The surface that this binder covered on CarD, an RNA polymerase-binding transcription factor from Acidaminococcaceae, was formed by helices together with neighbouring loops and strand residues. It offered a largely hydrophobic patch bordered by polar and charged side chains.

Target sequence: MFAIGDKVVYPMHGAGIIEEIEERNLDGNIVEYFILQMLLGDMKVMIPKGNVERVGVRHIVDKKILTKVESVLKDRPENIMKTITWNRRFNMYLDKMKSGDIFEVADVVRTLAVQEDTKKLSTGERRLLNTAKQILLSEVMLVRSCDGPNSEAWLMKFFG

Starting sequence of the 83-residue minibinder: MSSEKEDEEKLLKELKSLALIMFVAIMEGRIVNFKNLPPKLRSSENQKKFIRIIREFAEMYPDYELVIKDGNVYVVKKSKSEQ

The predicted pose of the binder on its target:
Amino acid sequence: MFAIGDKVVYPMHGAGIIEEIEERNLDGNIVEYFILQMLLGDMKVMIPKGNVERVGVRHIVDKKILTKVESVLKDRPENIMKTITWNRRFNMYLDKMKSGDIFEVADVVRTLAVQEDTKKLSTGERRLLNTAKQILLSEVMLVRSCDGPNSEAWLMKFFG
Amino acid sequence: MSSEKEDEEKLLKELKSLALIMFVAIMEGRIVNFKNLPPKLRSSENQKKFIRIIREFAEMYPDYELVIKDGNVYVVKKSKSEQ
């Protein structure tokens, strides 16, 4: 169940707040939409009320879950993604980001940030890392009730 | 505190992330229109950068052609007669 004022995550788009419910007349049919105000890019997103669960919208995690997210960000497994072609790796990263699972998104951030420490990221890898970071931090900002610089400082603790 | 350069870098990162997010939406069959994008993407310079990034990702999907028409950005599956 979702209501106005709820802090939510829209998979791939990041965290936002349900700002309004709006009715639209589509050829004689009244359709209700949630209007989400996303943190990333200050975008408003309209989702038909009947589709919200299908597209994977969820509430933000409890603050206690961030401790487990920190464990993912601190983990340093060896040789995790070196035999897979770029196209496959790209889609694997996108699938994790599209899952809406904070742990999967954190895994993408950790993996690419660790890679960056040892070699340059390609343009595509850089874009994936930047996007995954912004998705993750948008949720962290709402969970911790903090601003962008504070969320960036929180993330920097786990990397160098 | 010198934050002007940091603000510019943050904006650029957001633009690049929005481009990837919208590219994912486009590949899922949605149509993105520049008029519905955040105001910071509406400048001619930012629209060109946005389109360039989307084209770079679209090159990974050679069965599809990126179409830009009347401010709308979407993909269509390529004809089998041309490669």
């Amino acid at each position: 169940m979702f209501a106005i004022g709820d802090k939510v995550v829209y998979p791939m788009h990041g965290a936002g707040i349900i700002e309004e419910i709006e009715e639209r007349n589509l050829d004689g049919n009244i359709v209700e939409y949630f209007i989400l105000q996303m943190l990333l890019g200050d975008m408003k997103v309209m989702i038909p009320k009947g589709n919200v669960e299908r597209v994977g919208v969820r509430h933000i995690v409890d603050k206690k879950i961030l401790t487990k997210v920190e464990s993912v960000l601190k983990d340093r497994p060896e040789n995790i993604m070196k035999t897979i072609t770029w196209n496959r790796r790209f889609n694997m990263y996108l699938d994790k980001m599209k899952s809406g699972d904070i742990f999967e998104v954190a895994d993408v951030v950790r993996t690419l940030a660790v890679q960056e420490d040892t070699k340059k990221l390609s343009t595509g890898e850089r874009r994936l890392l930047n996007t995954a970071k912004q998705i993750l931090l948008s949720e962290v900002m709402l969970v911790r009730s903090c601003d962008g610089p504070n969320s960036e400082a929180w993330l920097m603790k786990f990397f160098g | 505190m010198s934050s002007e350069k940091e603000d510019e870098e943050k904006l650029l990162k957001e633009l690049k992330s929005l481009a990837l997010i919208m590219f994912v939406a486009i590949m899922e069959g949605r149509i993105v229109n520049f008029k519905n994008l955040p105001p910071k993407l509406r400048s001619s310079e930012n629209q060109k950068k946005f389109i360039r990034i989307i084209r770079e990702f679209a090159e990974m999907y050679p069965d599809y052609e990126l179409v830009i028409k009347d401010g709308n950005v979407y993909v269509v599956k390529k004809s089998k007669s041309e490669q």

Every structure and every shift in binding described here was computed, and none was checked by experiment.

The binder's first helix laid L18, L20, I21 and V24 across the patch, which included target M12, L40, M43, F90, L94 and T131. Its second helix covered target W86, F90 and R127. Each design was made from the best one so far, the incumbent, and compared with it.

The bottom line on K13Y was far poorer predicted binding. Binder K13, in the first helix, had only grazed target N130 and Q134, and with tyrosine the binder could not be placed reliably. A rigid ring may have fitted this polar edge badly, but such light contacts did not explain so large a loss.

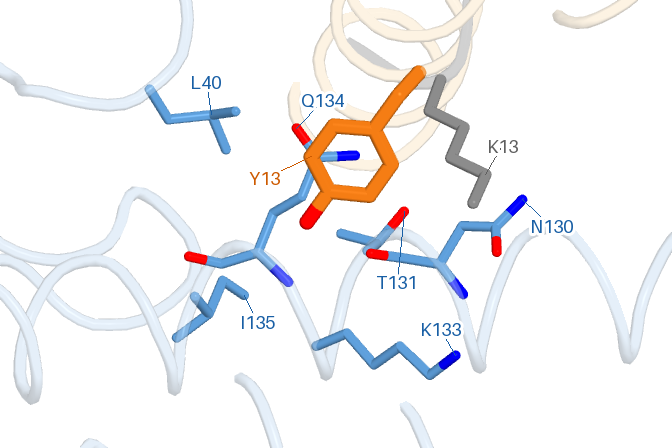
K13Y is shown near target N130 and Q134, with the old side chain gray, the new one orange and target residues blue. These views use one predicted model apiece and draw its polar contacts as dashes; the text goes by what most predictions agree on, which may be fewer bonds.

With M60L included, the binder was expected to track the incumbent closely. In the second helix, methionine had rested against target W86, N87 and F90, whereas leucine reached only F90. A hydrophobic contact with that ring was apparently enough, but leucine offered no advantage and methionine stayed.

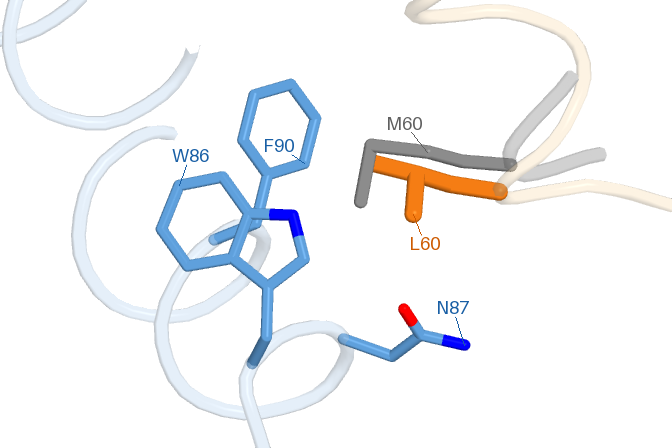
M60L is shown with target W86, N87 and F90.

Introducing Y61V sharply lowered predicted affinity. From the loop after the second helix, binder Y61 had formed a hydrogen bond with target N91. Valine has neither the reach nor the hydroxyl for that bond, a plausible cause of the loss, although no dependable complex emerged to inspect.

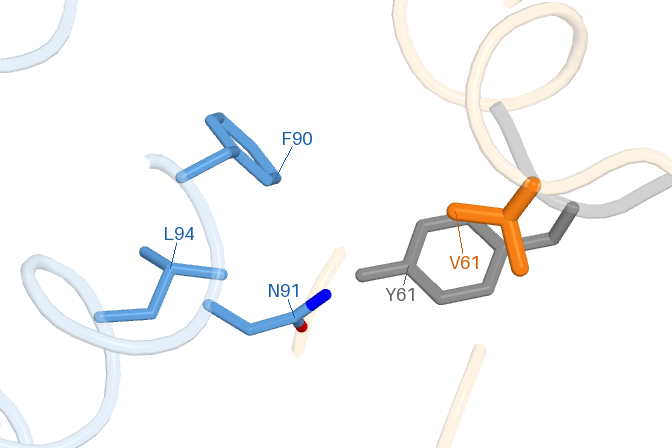
Y61V is shown with target F90, N91 and L94.

The E14L design gave a predicted gain in affinity. Glutamate at this first-helix position had only skimmed target L40, G41 and Q134, while leucine settled against L40 and G41. Closer contact with this uncharged target loop probably helped, and the design became the incumbent.

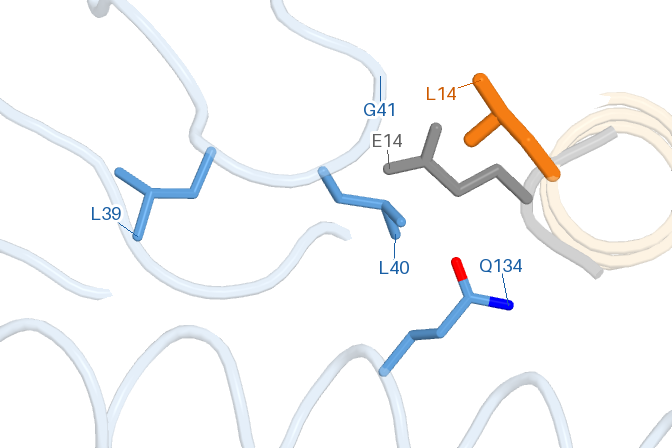
E14L is shown with target L40, G41 and Q134.

For K16D+S17A+L41Y, the prediction was a large improvement over the incumbent. In the first helix, D16 formed a salt bridge with target R127, replacing a lysine that had carried the same charge as the arginine. A17 stayed against target T131 despite giving up serine's hydrogen bonds to T131 and Q134. In a binder loop, Y41 lay against target G41 and hydrogen-bonded to its backbone, where leucine had made no lasting contact.

Elsewhere, the backbone of binder K13 gained hydrogen bonds to target N130 and Q134, and binder L18 reached target L40, while L14 loosened its hold on the target loop. Better charge pairing and the new loop contact may both have contributed, but no change was tested alone. All three were carried forward.

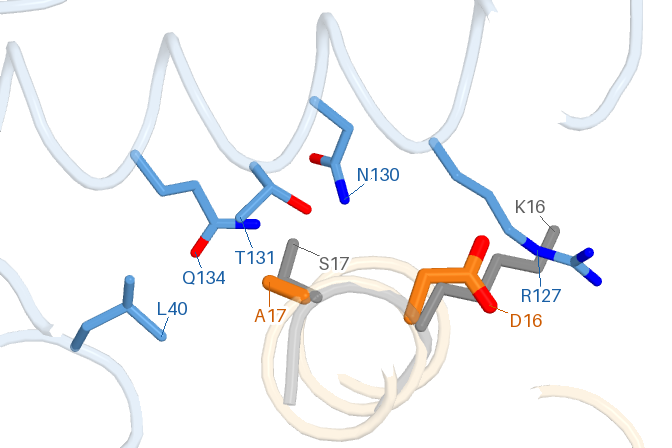
S17A and K16D are shown with target R127, N130, T131 and Q134.

Next came R30Y, which neither raised nor lowered modelled affinity. This binder loop position lost its hydrogen bond to target Y10, and the tyrosine found no stable partner, while binder L18 gained contact with target G41. The bond seemed dispensable, and the incumbent was kept.

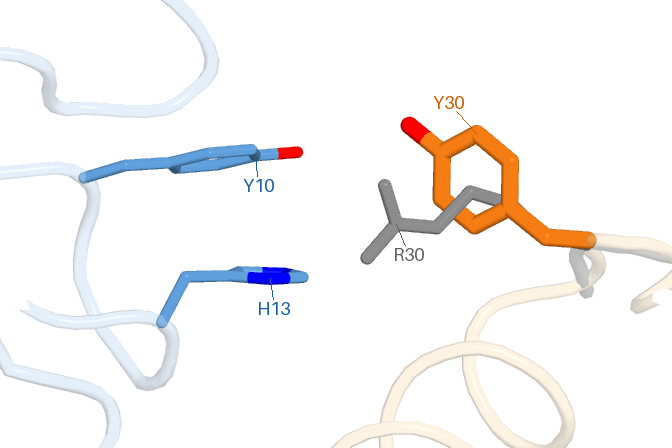
R30Y is shown with target Y10 and H13.

The verdict on L14D+S44E was improved predicted binding. Aspartate sat against target G41, which L14 by then only brushed, and binder D16 gained a hydrogen bond to target N130 as K13 lost some contact there. Position 44, in the second helix, had no persistent target contact with either side chain. Position 14 evidently did not have to be hydrophobic, though the gain could not be assigned to either change. This design became the incumbent.

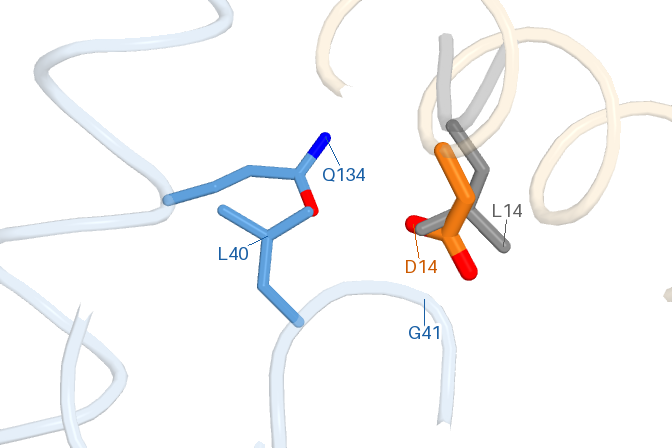
L14D is shown with target L40, G41 and Q134.

As long as it carried V24Y+R30N+M60Q, the binder was predicted to fall far short of the incumbent. Binder V24 had nestled among target M12, L94 and K98, R30 had lightly touched Y10 and H13, and M60 had covered W86, N87 and F90. No trustworthy arrangement of the new complex was found. Crowding by tyrosine at 24 and added polarity at 60 were both reasonable suspects, but their effects could not be separated.

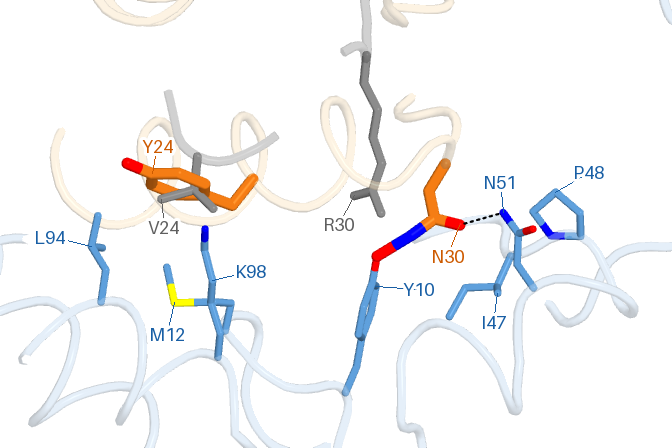
V24Y and R30N are shown with target Y10, M12, L94 and K98.

Introducing K13G+D14Y+M60K lowered computed affinity. With glycine at 13, the backbone hydrogen bonds to target N130 and Q134 disappeared. Y14 spread over target L40, G41 and Q134, and K60 kept W86 and F90 but lost N87. Although binder A17 gained target L40, I21 lost it, and binder L20 came away from target F90 and L128. Added contact at the rim apparently did not make up for a loosened centre.

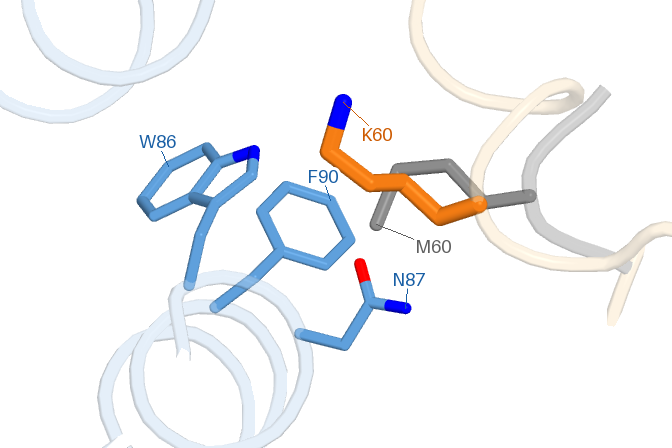
M60K is shown with target W86, N87 and F90.

The I53V design came out at parity in predicted affinity. The smaller side chain, in the second helix, still leaned on target R127, suggesting that isoleucine's extra carbon mattered little. Binder P38 gained target D42, while D16 lost its bond to target N130 and L20 lost target M12 and L94, with no evident net effect. Isoleucine was retained.

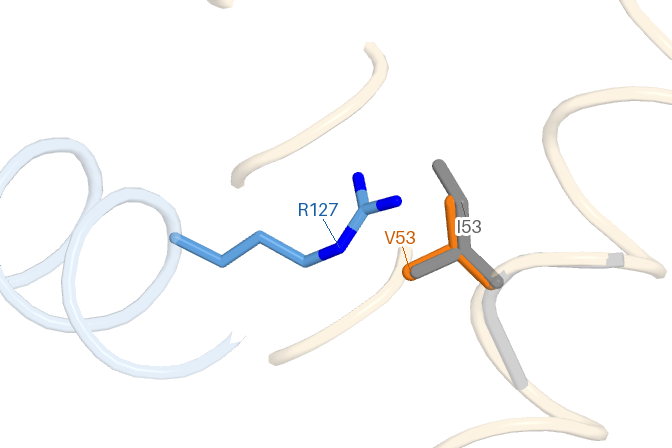
I53V is shown with target R127.

For P38L+Y41T+Y61F, the computed result was a steep decline from the incumbent. All three binder loop positions lost their target partners: 38 left M43, 41 left G41, and 61 no longer bonded to N91. Binder M60 also slipped from target W86 and N87, and binder F23 from F90. Phenylalanine lacks only tyrosine's hydroxyl, so the result agreed with Y61V in suggesting that the N91 bond mattered, although the other changes may have shared the blame.

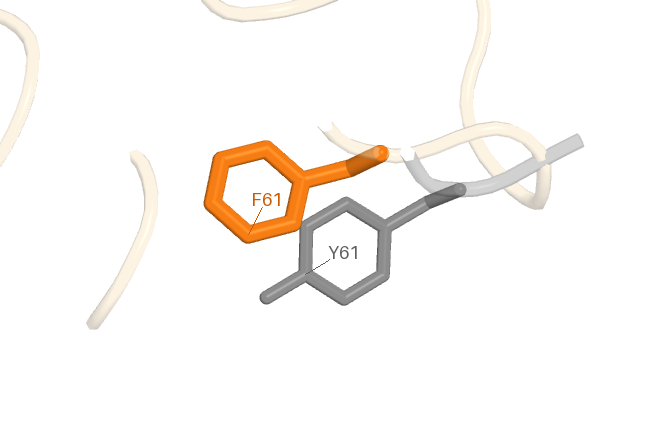
The binder's Y61F change is shown in close-up.

Then came S2K+F57L+M60L, which left predicted affinity about where it was. Position 2, near the binder's amino terminus, stayed clear of the target. In the second helix, both leucines touched target F90, and L60 kept the backbone hydrogen bond to N87. Position 57 lost target R127, which binder L20 picked up, and binder F23 lost F90. This region seemed to accept alternative hydrophobic side chains, but the incumbent stood.

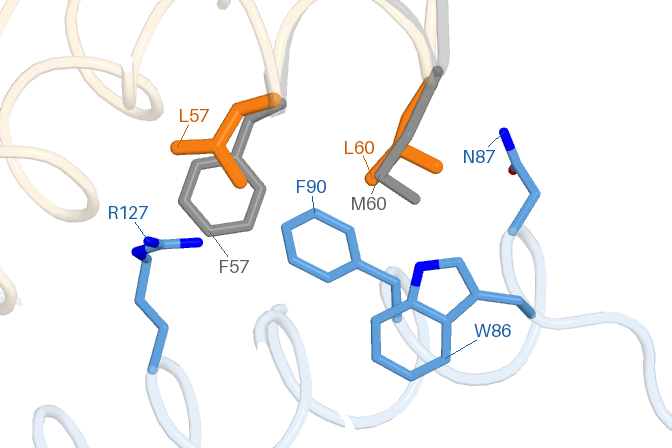
M60L and F57L are shown with target W86, N87, F90 and R127.

The bottom line on A17L+L18F was much poorer modelled binding. Alanine had fitted against target T131, whereas leucine met L40 instead. F18 kept target G41 and M43 but lost L40. The backbone hydrogen bonds of binder K13 vanished, as did the contact between binder D14 and target G41. Despite some new contacts farther along, the added bulk probably kept this stretch of the first helix from seating closely.

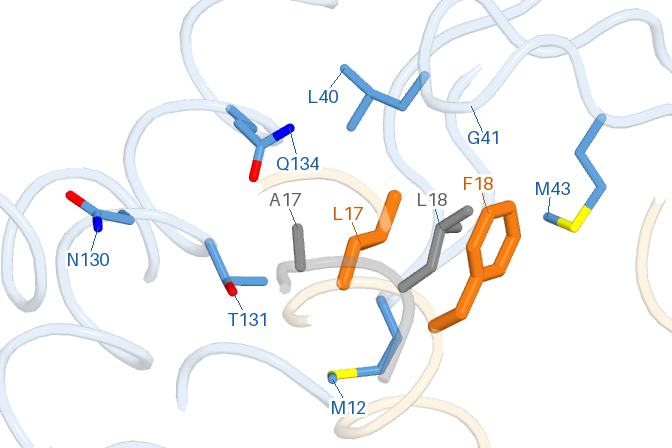
A17L and L18F are shown with target L40, G41, M43 and T131.

With D16Q+L18I+M60S included, the binder was expected to underperform the incumbent. Neutral Q16 gave up the salt bridge to target R127 and the hydrogen bond to N130. I18 held only M43 of the target loop, and the small, polar S60 scarcely reached target W86 and N87. Binder A17 gained target L40, but each changed site had lost contact, so any of them could have contributed.

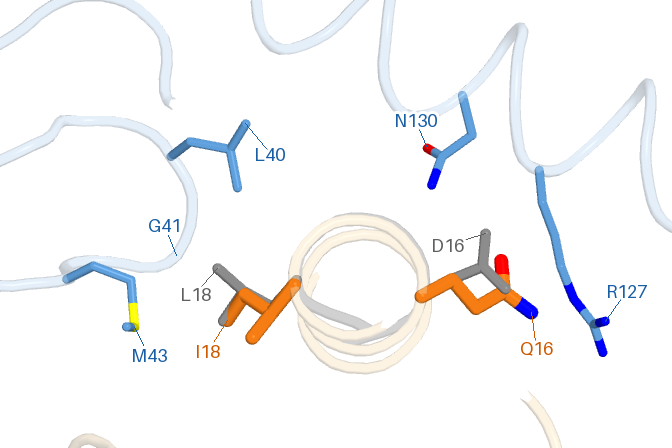
L18I and D16Q are shown with target L40, M43, R127 and N130.

Introducing E56R left predicted affinity essentially unchanged. In the second helix, a salt bridge with target R127 gave way to two positive charges close together, and binder L20 lost target M12. These contacts did not explain the tolerance, though binder D16 may have been a sufficient partner for R127. The change was not kept.

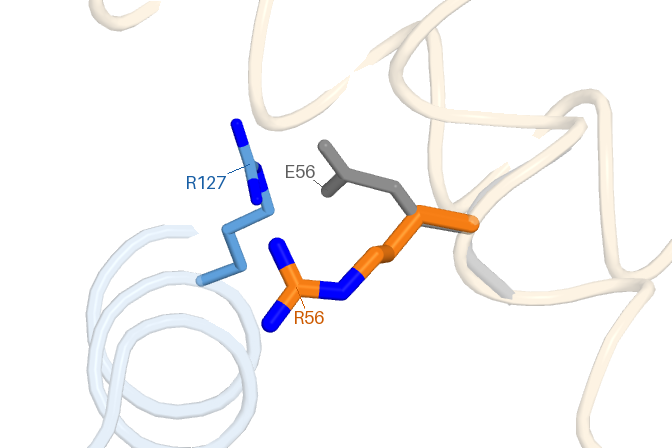
E56R is shown with target R127.

The best design overall was the one produced by L14D+S44E, which differed from the start by E14D+K16D+S17A+L41Y+S44E. It was predicted to bind far better than the starting design, and its interface was modelled with confidence.

Final sequence: MSSEKEDEEKLLKDLDALALIMFVAIMEGRIVNFKNLPPKYRSEENQKKFIRIIREFAEMYPDYELVIKDGNVYVVKKSKSEQ

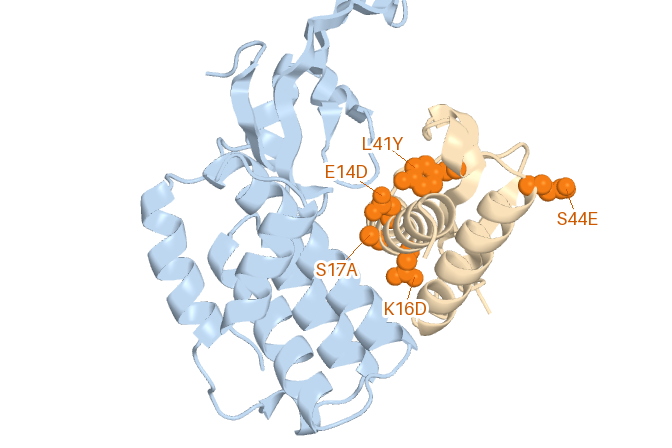
The whole final complex is shown with the target pale blue, the binder pale orange and the side chains that differ from the start as orange spheres.

Taken together, the predictions favored a closely seated first helix, with hydrophobic L18, L20, I21 and V24 covering the target patch from L40 and M43 across T131 to M12, F90 and L94. They also favored nonpolar side chains at binder positions 57 and 60 against target F90, where leucine served about as well as the originals. Around that centre, the preferred combination had a small residue at 17, aspartate at 16 facing target R127, a residue at 14 in touch with target G41, and tyrosines at 41 and 61 hydrogen-bonding to the target's G41 backbone and N91. Binder positions 30, 53 and 56 tolerated the single changes tried.

The predictions argued most directly against tyrosine at binder position 13 and valine at 61. With less certainty, because those changes came in groups, they also disfavored extra bulk at 17, 18 and 24, polar or charged side chains at 60, and giving up the charge at 16 or the loop contacts at 38 and 41.